# Shaping a minibinder for a Paenibacillus HPr domain-containing protein

Target, an HPr domain-containing protein from Paenibacillus: MKALKITMQTDGFPVLFAKQLSQAAAAYTSEIRIIWEERNIISDVKSILGLMALEVKKGTVLTLTFDGSDEEQAMELEKLFE

Starting minibinder, 68 residues: GEVKKVSKEEAFALAYEASEKYGFEISEEELESGALLFDKNYPDYDVILALAKKPNGRYLYAVEVYPN

Predicted starting complex, target first:
């Protein structure tokens, strides 16, 4: 399992961003989760509705986890949060 | 589109309003389930609409219309 931290550039996940991120994540077989540690909320990055449910604010730091055979390749998804 | 937090009644009304405005049909089964995702391409623009029921009974709603 690999993990990295990202910082939200927006309040929540605008639906177009949630679509772009989930589609990019779907290219990998790994389980990809996003964790809001302060609130103990875990969402599946491959789920548009799961991303929308996080309701984070700009500047919130979240943890991405990648667990599977292609987990190192899946870490490229970090670039979408820049 | 920004994600809005709304009542069940408002979420359903917004979904039907978008249906009429953009000319698509809504699955009543998806609305009743509390999870609706509509993602459709049109000649000049694309539409994504998302509706999600939260555990507290409130709904999240977003619609984005963007040029292709």
């Amino acid at each position: 399992m690999k993990a990295l931290k990202i910082t939200m550039q927006t309040d929540g996940f605008p639906v177009l961003f949630a679509k772009q991120l989930s589609q990019a994540a779907a290219a990998y077989t790994s389980e990809i989760r996003i964790i809001w540690e302060e609130r103990n909320i875990i969402s599946d990055v491959k789920s548009i509705l799961g991303l929308m449910a996080l309701e984070v604010k700009k500047g919130t730091v979240l943890t991405l986890t990648f667990d599977g055979s292609d987990e190192e390749q899946a870490m490229e998804l970090e670039k979408l949060f820049e | 589109g920004e994600v809005k937090k709304v009542s069940k009644e408002e979420a359903f009304a917004l979904a039907y309003e978008a249906s009429e405005k953009y000319g698509f049909e809504i699955s009543e089964e998806e609305l009743e389930s509390g999870a609706l995702l509509f993602d459709k391409n049109y000649p000049d623009y694309d539409v994504i609409l998302a509706l999600a029921k939260k555990p507290n009974g409130r709904y999240l709603y977003a619609v984005e219309v963007y040029p292709n």

The site on the target is mostly helical. Its helices present nonpolar V15, L16, I48, L49, M52 and A53 along with positively charged K19, while loops supply F13, P14 and negatively charged E55. The binder meets this surface mainly with side chains from its four strands.

Every structure and every change in binding described here is computed, and none has been measured. Each round edits the parent sequence, meaning the best design so far, and is judged against it.

## Strands 2 and 3

What follows from K54->R on the binder's strand 3?

Predicted affinity increases, and the edit enters the parent sequence. The lysine lies against target E55 and forms a salt bridge with it. Arginine keeps both interactions, and it also touches target A53 and hydrogen-bonds to its backbone. Its longer reach and broad guanidinium group probably let it engage both residues at once.

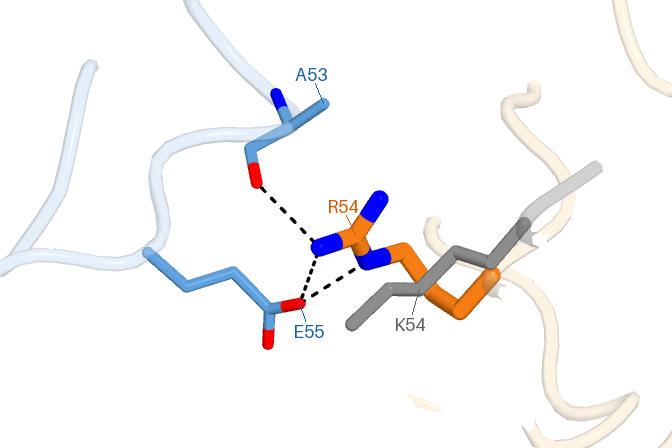
Binder edit K54->R near target A53 and E55, with the old side chain in gray, the new one in orange and target residues in blue. Only one of the repeated predictions is pictured each time, with dashes for its possible hydrogen bonds; a bond that most other predictions lack is treated as absent in the text.

How does the binder respond to A35->H/L51->N?

There is a large decrease in predicted affinity. Binder A35 on strand 2 and L51 on strand 3 only graze target L49, and the variant cannot be placed reliably on the target. Polar asparagine may support a strand less well than leucine, but either edit could be responsible.

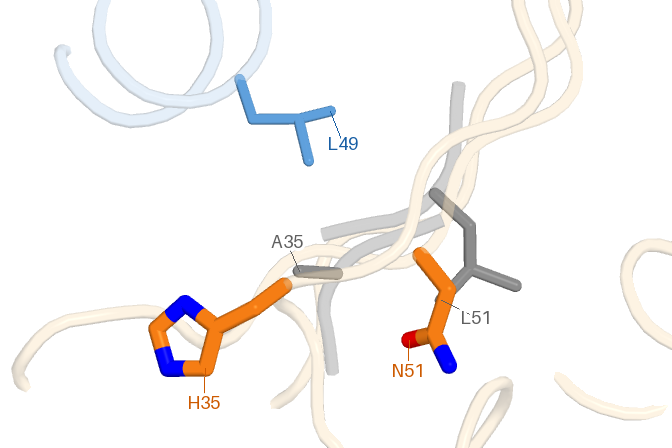
A35->H/L51->N beside target L49, with the variant overlaid on the parent's pose.

What happens with D39->E on strand 2?

Predicted affinity decreases. The aspartate rests against target K19 in a salt bridge, whereas glutamate hardly reaches that lysine. Elsewhere, binder R54 loses its close packing with target E55. Since the charge is unchanged, the extra methylene probably puts the carboxylate in a less useful place.

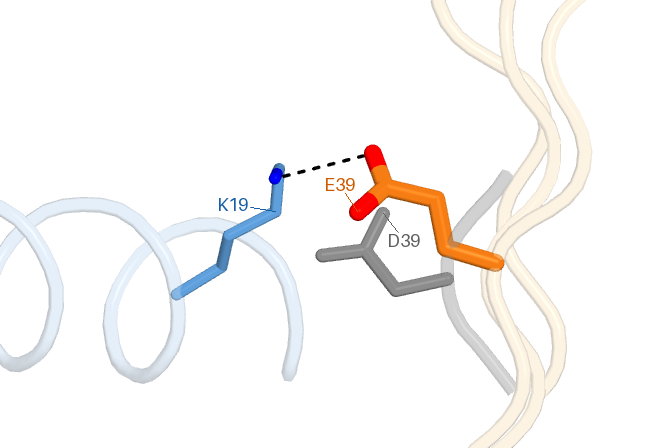
D39->E next to target K19.

## Opposite target L16, K19 and E55

What does E64->F do on strand 4?

It brings a steep decrease in predicted affinity. The glutamate lies against target L16, so a nonpolar replacement might seem suitable, yet no dependable complex emerges. The rigid ring may be too bulky here, though there are no new contacts to confirm that.

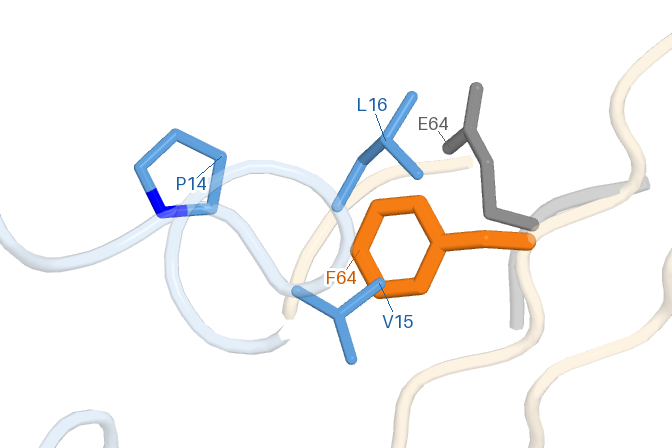
E64->F superimposed on the parent's pose, with target P14, V15 and L16.

How does R54->V/Y66->F compare with the parent sequence?

Its predicted affinity decreases. Valine still touches target A53 but gives up the backbone hydrogen bond and the interactions with target E55. On strand 4, phenylalanine stays against target L16 but lacks the hydroxyl that bonds to target K19. Both edits remove polar interactions, and this round cannot divide the cost between them.

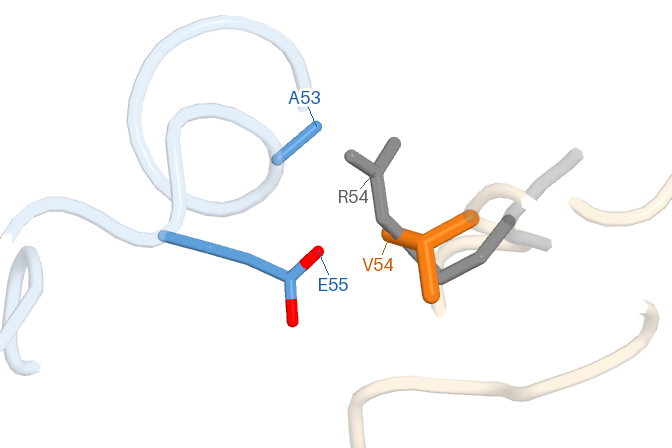
R54->V with target A53 and E55.

## Around target L49 and M52

What is the effect of L36->K on strand 2?

Predicted affinity decreases sharply. The leucine makes only glancing contact with target L49, and the lysine variant has no trustworthy bound arrangement. With so little direct contact to lose, one possibility is that leucine helps hold the binder's own fold together.

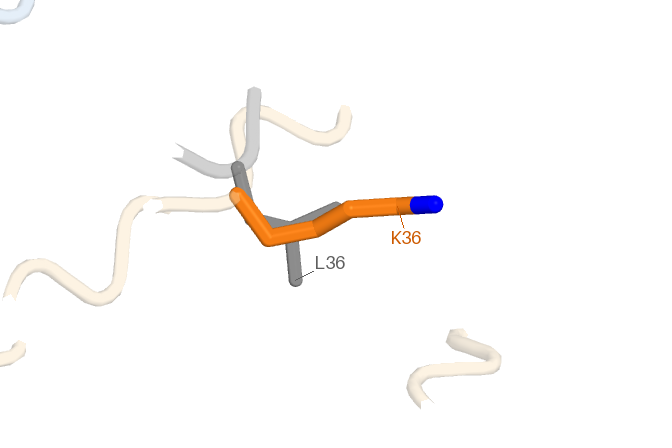
L36->K, with no target residue near enough to draw.

Where does A50->E on strand 3 lead?

It leads to a large decrease in predicted affinity. The small alanine sits against target M52, while the glutamate variant yields no reliable complex. A longer, charged side chain would probably crowd this nonpolar patch and shed its water without finding a compensating partner.

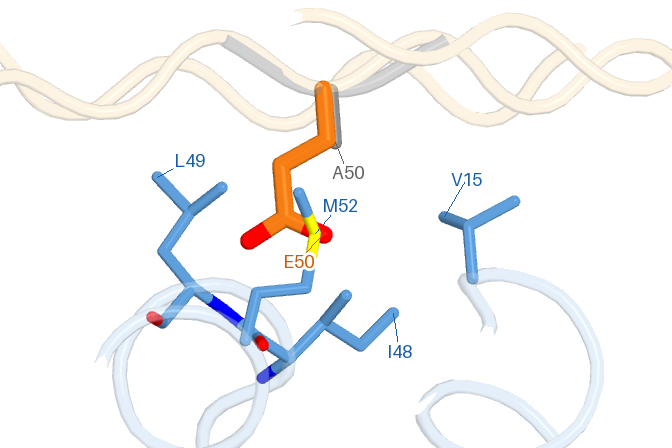
A50->E laid over the parent's pose, among target V15, I48, L49 and M52.

## Opposite target K19 and A53

What does Y66->F do by itself?

Predicted affinity decreases greatly. Tyrosine contacts target L16 and hydrogen-bonds to target K19, and without its hydroxyl the binder's placement becomes uncertain. That suggests a role for the hydroxyl. However, the same edit paired with R54->V keeps a defined complex and suffers less, a difference the contacts do not explain.

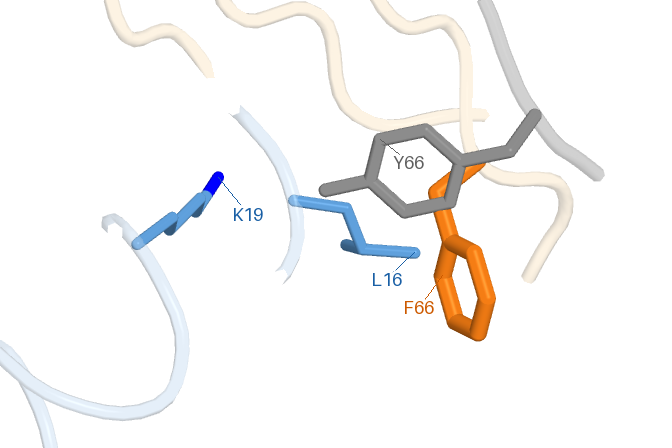
Y66->F alongside target L16 and K19.

What comes of A35->E/R54->L?

The pair decreases predicted affinity. Binder E35 makes fuller contact with target L49 than alanine does, but L54 loses target A53 and only brushes target E55. Binder L60 also loses contact with that glutamate. Leucine's inability to form arginine's polar bonds is a plausible cause, although neither edit is tested alone.

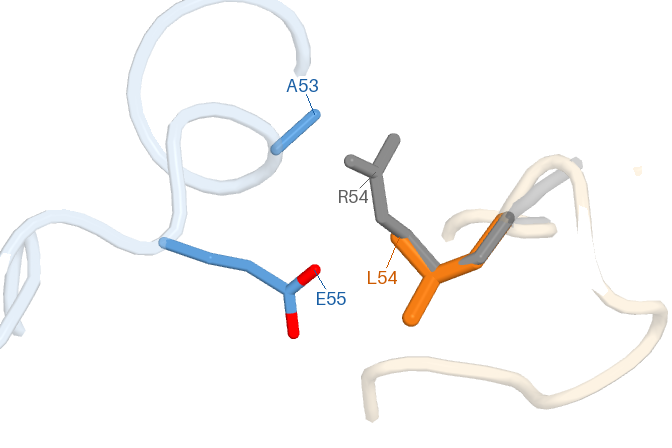
R54->L near target A53 and E55.

How does A52->L on strand 3 fare?

Predicted affinity increases greatly, and leucine joins R54 in the parent sequence. The alanine scarcely reaches target L49, whereas leucine settles against target A53. The larger aliphatic side chain probably fills space that alanine leaves open, burying more nonpolar surface.

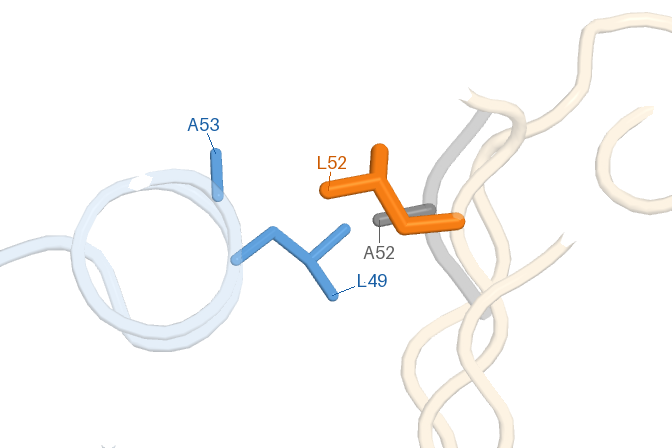
A52->L with target L49 and A53.

## Across strands 2, 3 and 4

What happens when the edit is L36->Q?

A large decrease in predicted affinity follows. Leucine and glutamine both just skim target L49, so the contacts offer no explanation. Taken with the lysine result, this suggests that binder position 36 needs a nonpolar side chain, perhaps for structural support.

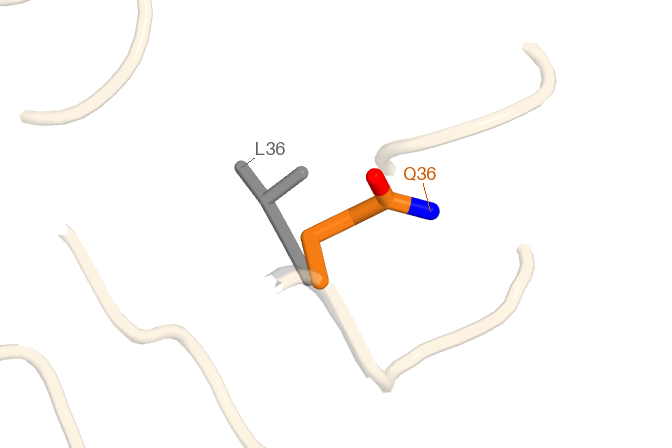
L36->Q, with no target residue within drawing distance.

What does R54->K do now that binder L52 is present?

Predicted affinity decreases, so arginine stays. This time lysine keeps the hydrogen bond to the backbone of target A53 as well as the salt bridge to target E55. What it lacks is arginine's snug contact with A53, which suggests that shape matters here alongside charge.

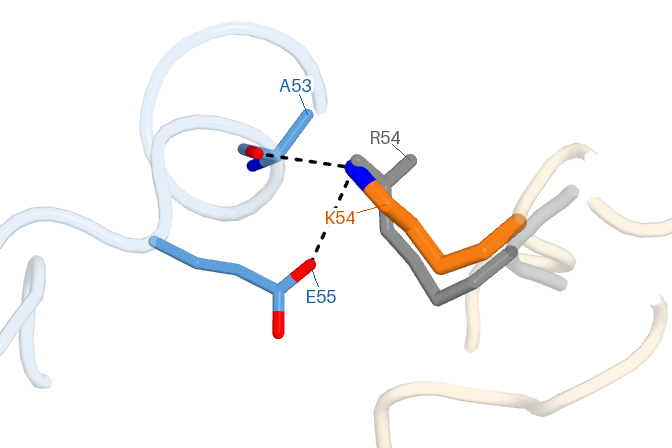
R54->K beside target A53 and E55.

What is the result of L60->F/Y66->R on strand 4?

Predicted affinity decreases steeply. In the parent sequence, L60 lies against target M52 and E55, while Y66 meets target L16 and hydrogen-bonds to target K19. The variant cannot be positioned with confidence. Phenylalanine might crowd its neighbors, or arginine might repel K19, but their effects cannot be separated.

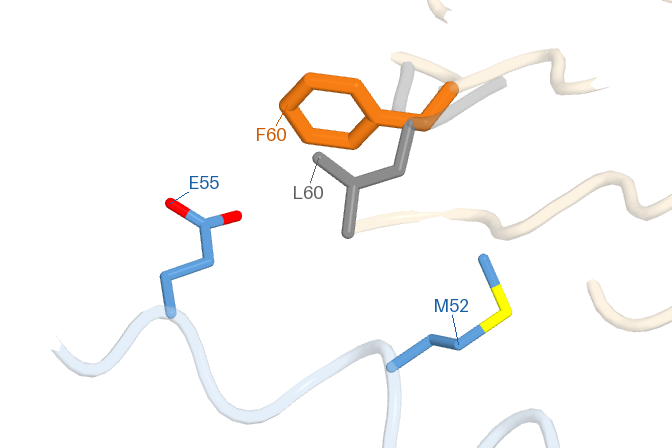
L60->F near target M52 and E55.

## Along the target's nonpolar surface

How does A35->R/F38->L on strand 2 turn out?

It increases predicted affinity, and both edits pass into the parent sequence. Arginine rests against target L49, which alanine only grazes, perhaps using the nonpolar stem of its side chain. Neither residue at binder position 38 touches the target consistently. The new contact may help, but it cannot take sole credit: glutamate also gains it in a pair that fares worse, and L38 could act through the fold.

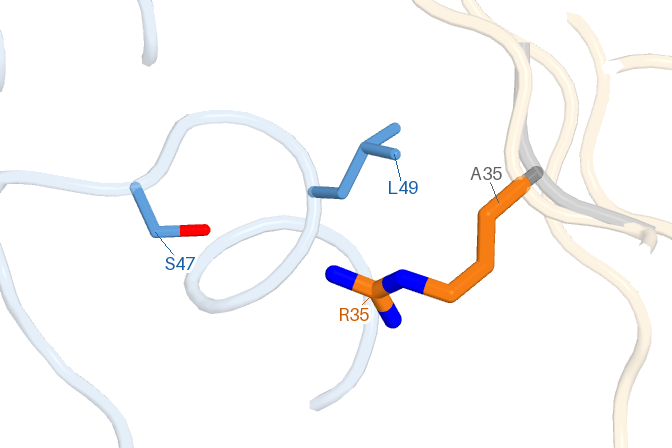
A35->R next to target S47 and L49.

What changes with L37->A/L51->F?

The decrease in predicted affinity is large. Binder L37 spans target I48 and L49, while alanine reaches only L49. Binder position 51 stays in marginal contact with target L49, and binder Y66 gains packing against target K19. Uncovering target I48 is a likely cost, though the ring at position 51 could also disturb the binder.

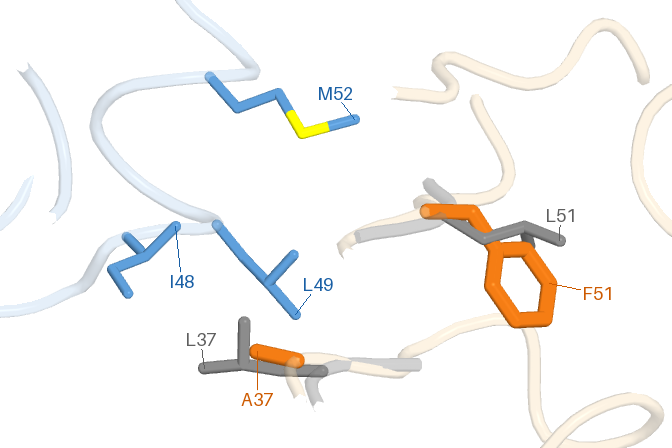
L37->A/L51->F with target I48, L49 and M52.

What does L52->Y bring on strand 3?

Predicted affinity decreases sharply. Tyrosine still meets target A53, but binder R54 loses both its packing and its backbone hydrogen bond there, leaning on target E55 instead. The larger ring seems to displace the arginine, showing how an edit can keep its own contact while spoiling a neighbor's.

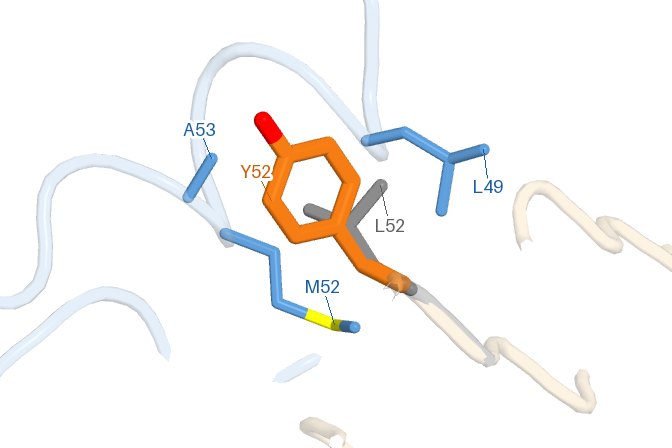
L52->Y among target L49, M52 and A53.

What is the outcome of A62->V on strand 4?

Predicted affinity is essentially unchanged, and the parent sequence keeps alanine. Valine preserves the contact with target V15 and adds one with target M52. There appears to be room for it, but an added contact does not guarantee a gain.

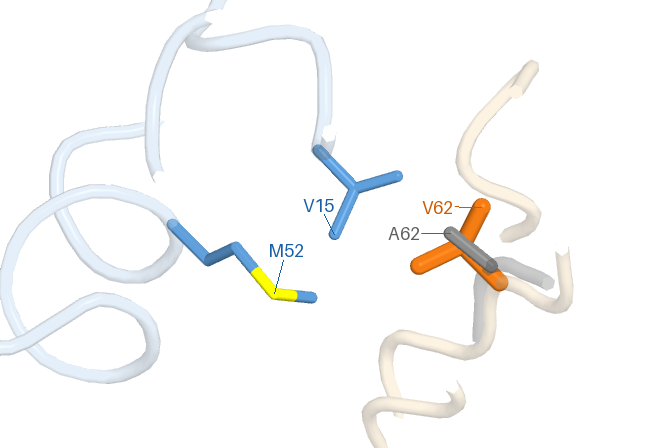
A62->V near target V15 and M52.

## The whole interface

The best design carries A35->R/F38->L/A52->L/K54->R. Its predicted affinity is far above that of the starting design, and its interface is modelled with confidence.

Final sequence: GEVKKVSKEEAFALAYEASEKYGFEISEEELESGRLLLDKNYPDYDVILALLKRPNGRYLYAVEVYPN

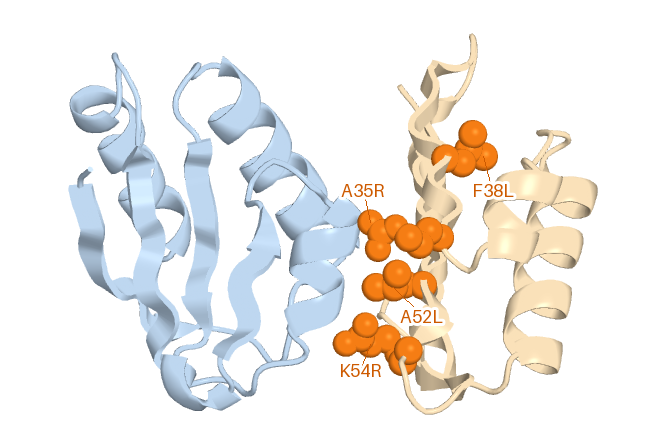
The final complex, with the target in pale blue, the binder in pale orange and side chains that differ from the start as orange spheres.

The predictions favor a binder that covers the target's nonpolar surface with closely fitting side chains. Binder L37 covers target I48 and L49, binder V3, A50 and L60 meet target M52, and binder I48 and A62 meet target V15. The clearest gain comes from leucine at binder position 52, against target A53, where alanine appears too small and tyrosine too large. Position 50 favors alanine over glutamate, while position 62 accepts alanine or valine.

At the charged residues, the predictions favor opposite charges with suitable reach. Binder D39 pairs with target K19, and binder K5 and R54 pair with target E55, the arginine also fitting against target A53 and bonding to its backbone. Beside target L16, binder E64 and Y66 are preferred to phenylalanine, even though the tyrosine's hydrogen bond to K19 is absent from the final model. Binder R35, against target L49, is supported only in combination with L38.

The changes to avoid, on these predictions, are a charged or polar residue at binder position 36, an acid at 50, a longer acid at 39, bulky rings at 52 or 64, and loss of the arginine at 54 or the hydroxyl at 66. The binder's leucines at 37, 51 and 60 are also best kept, although that evidence comes only from paired edits.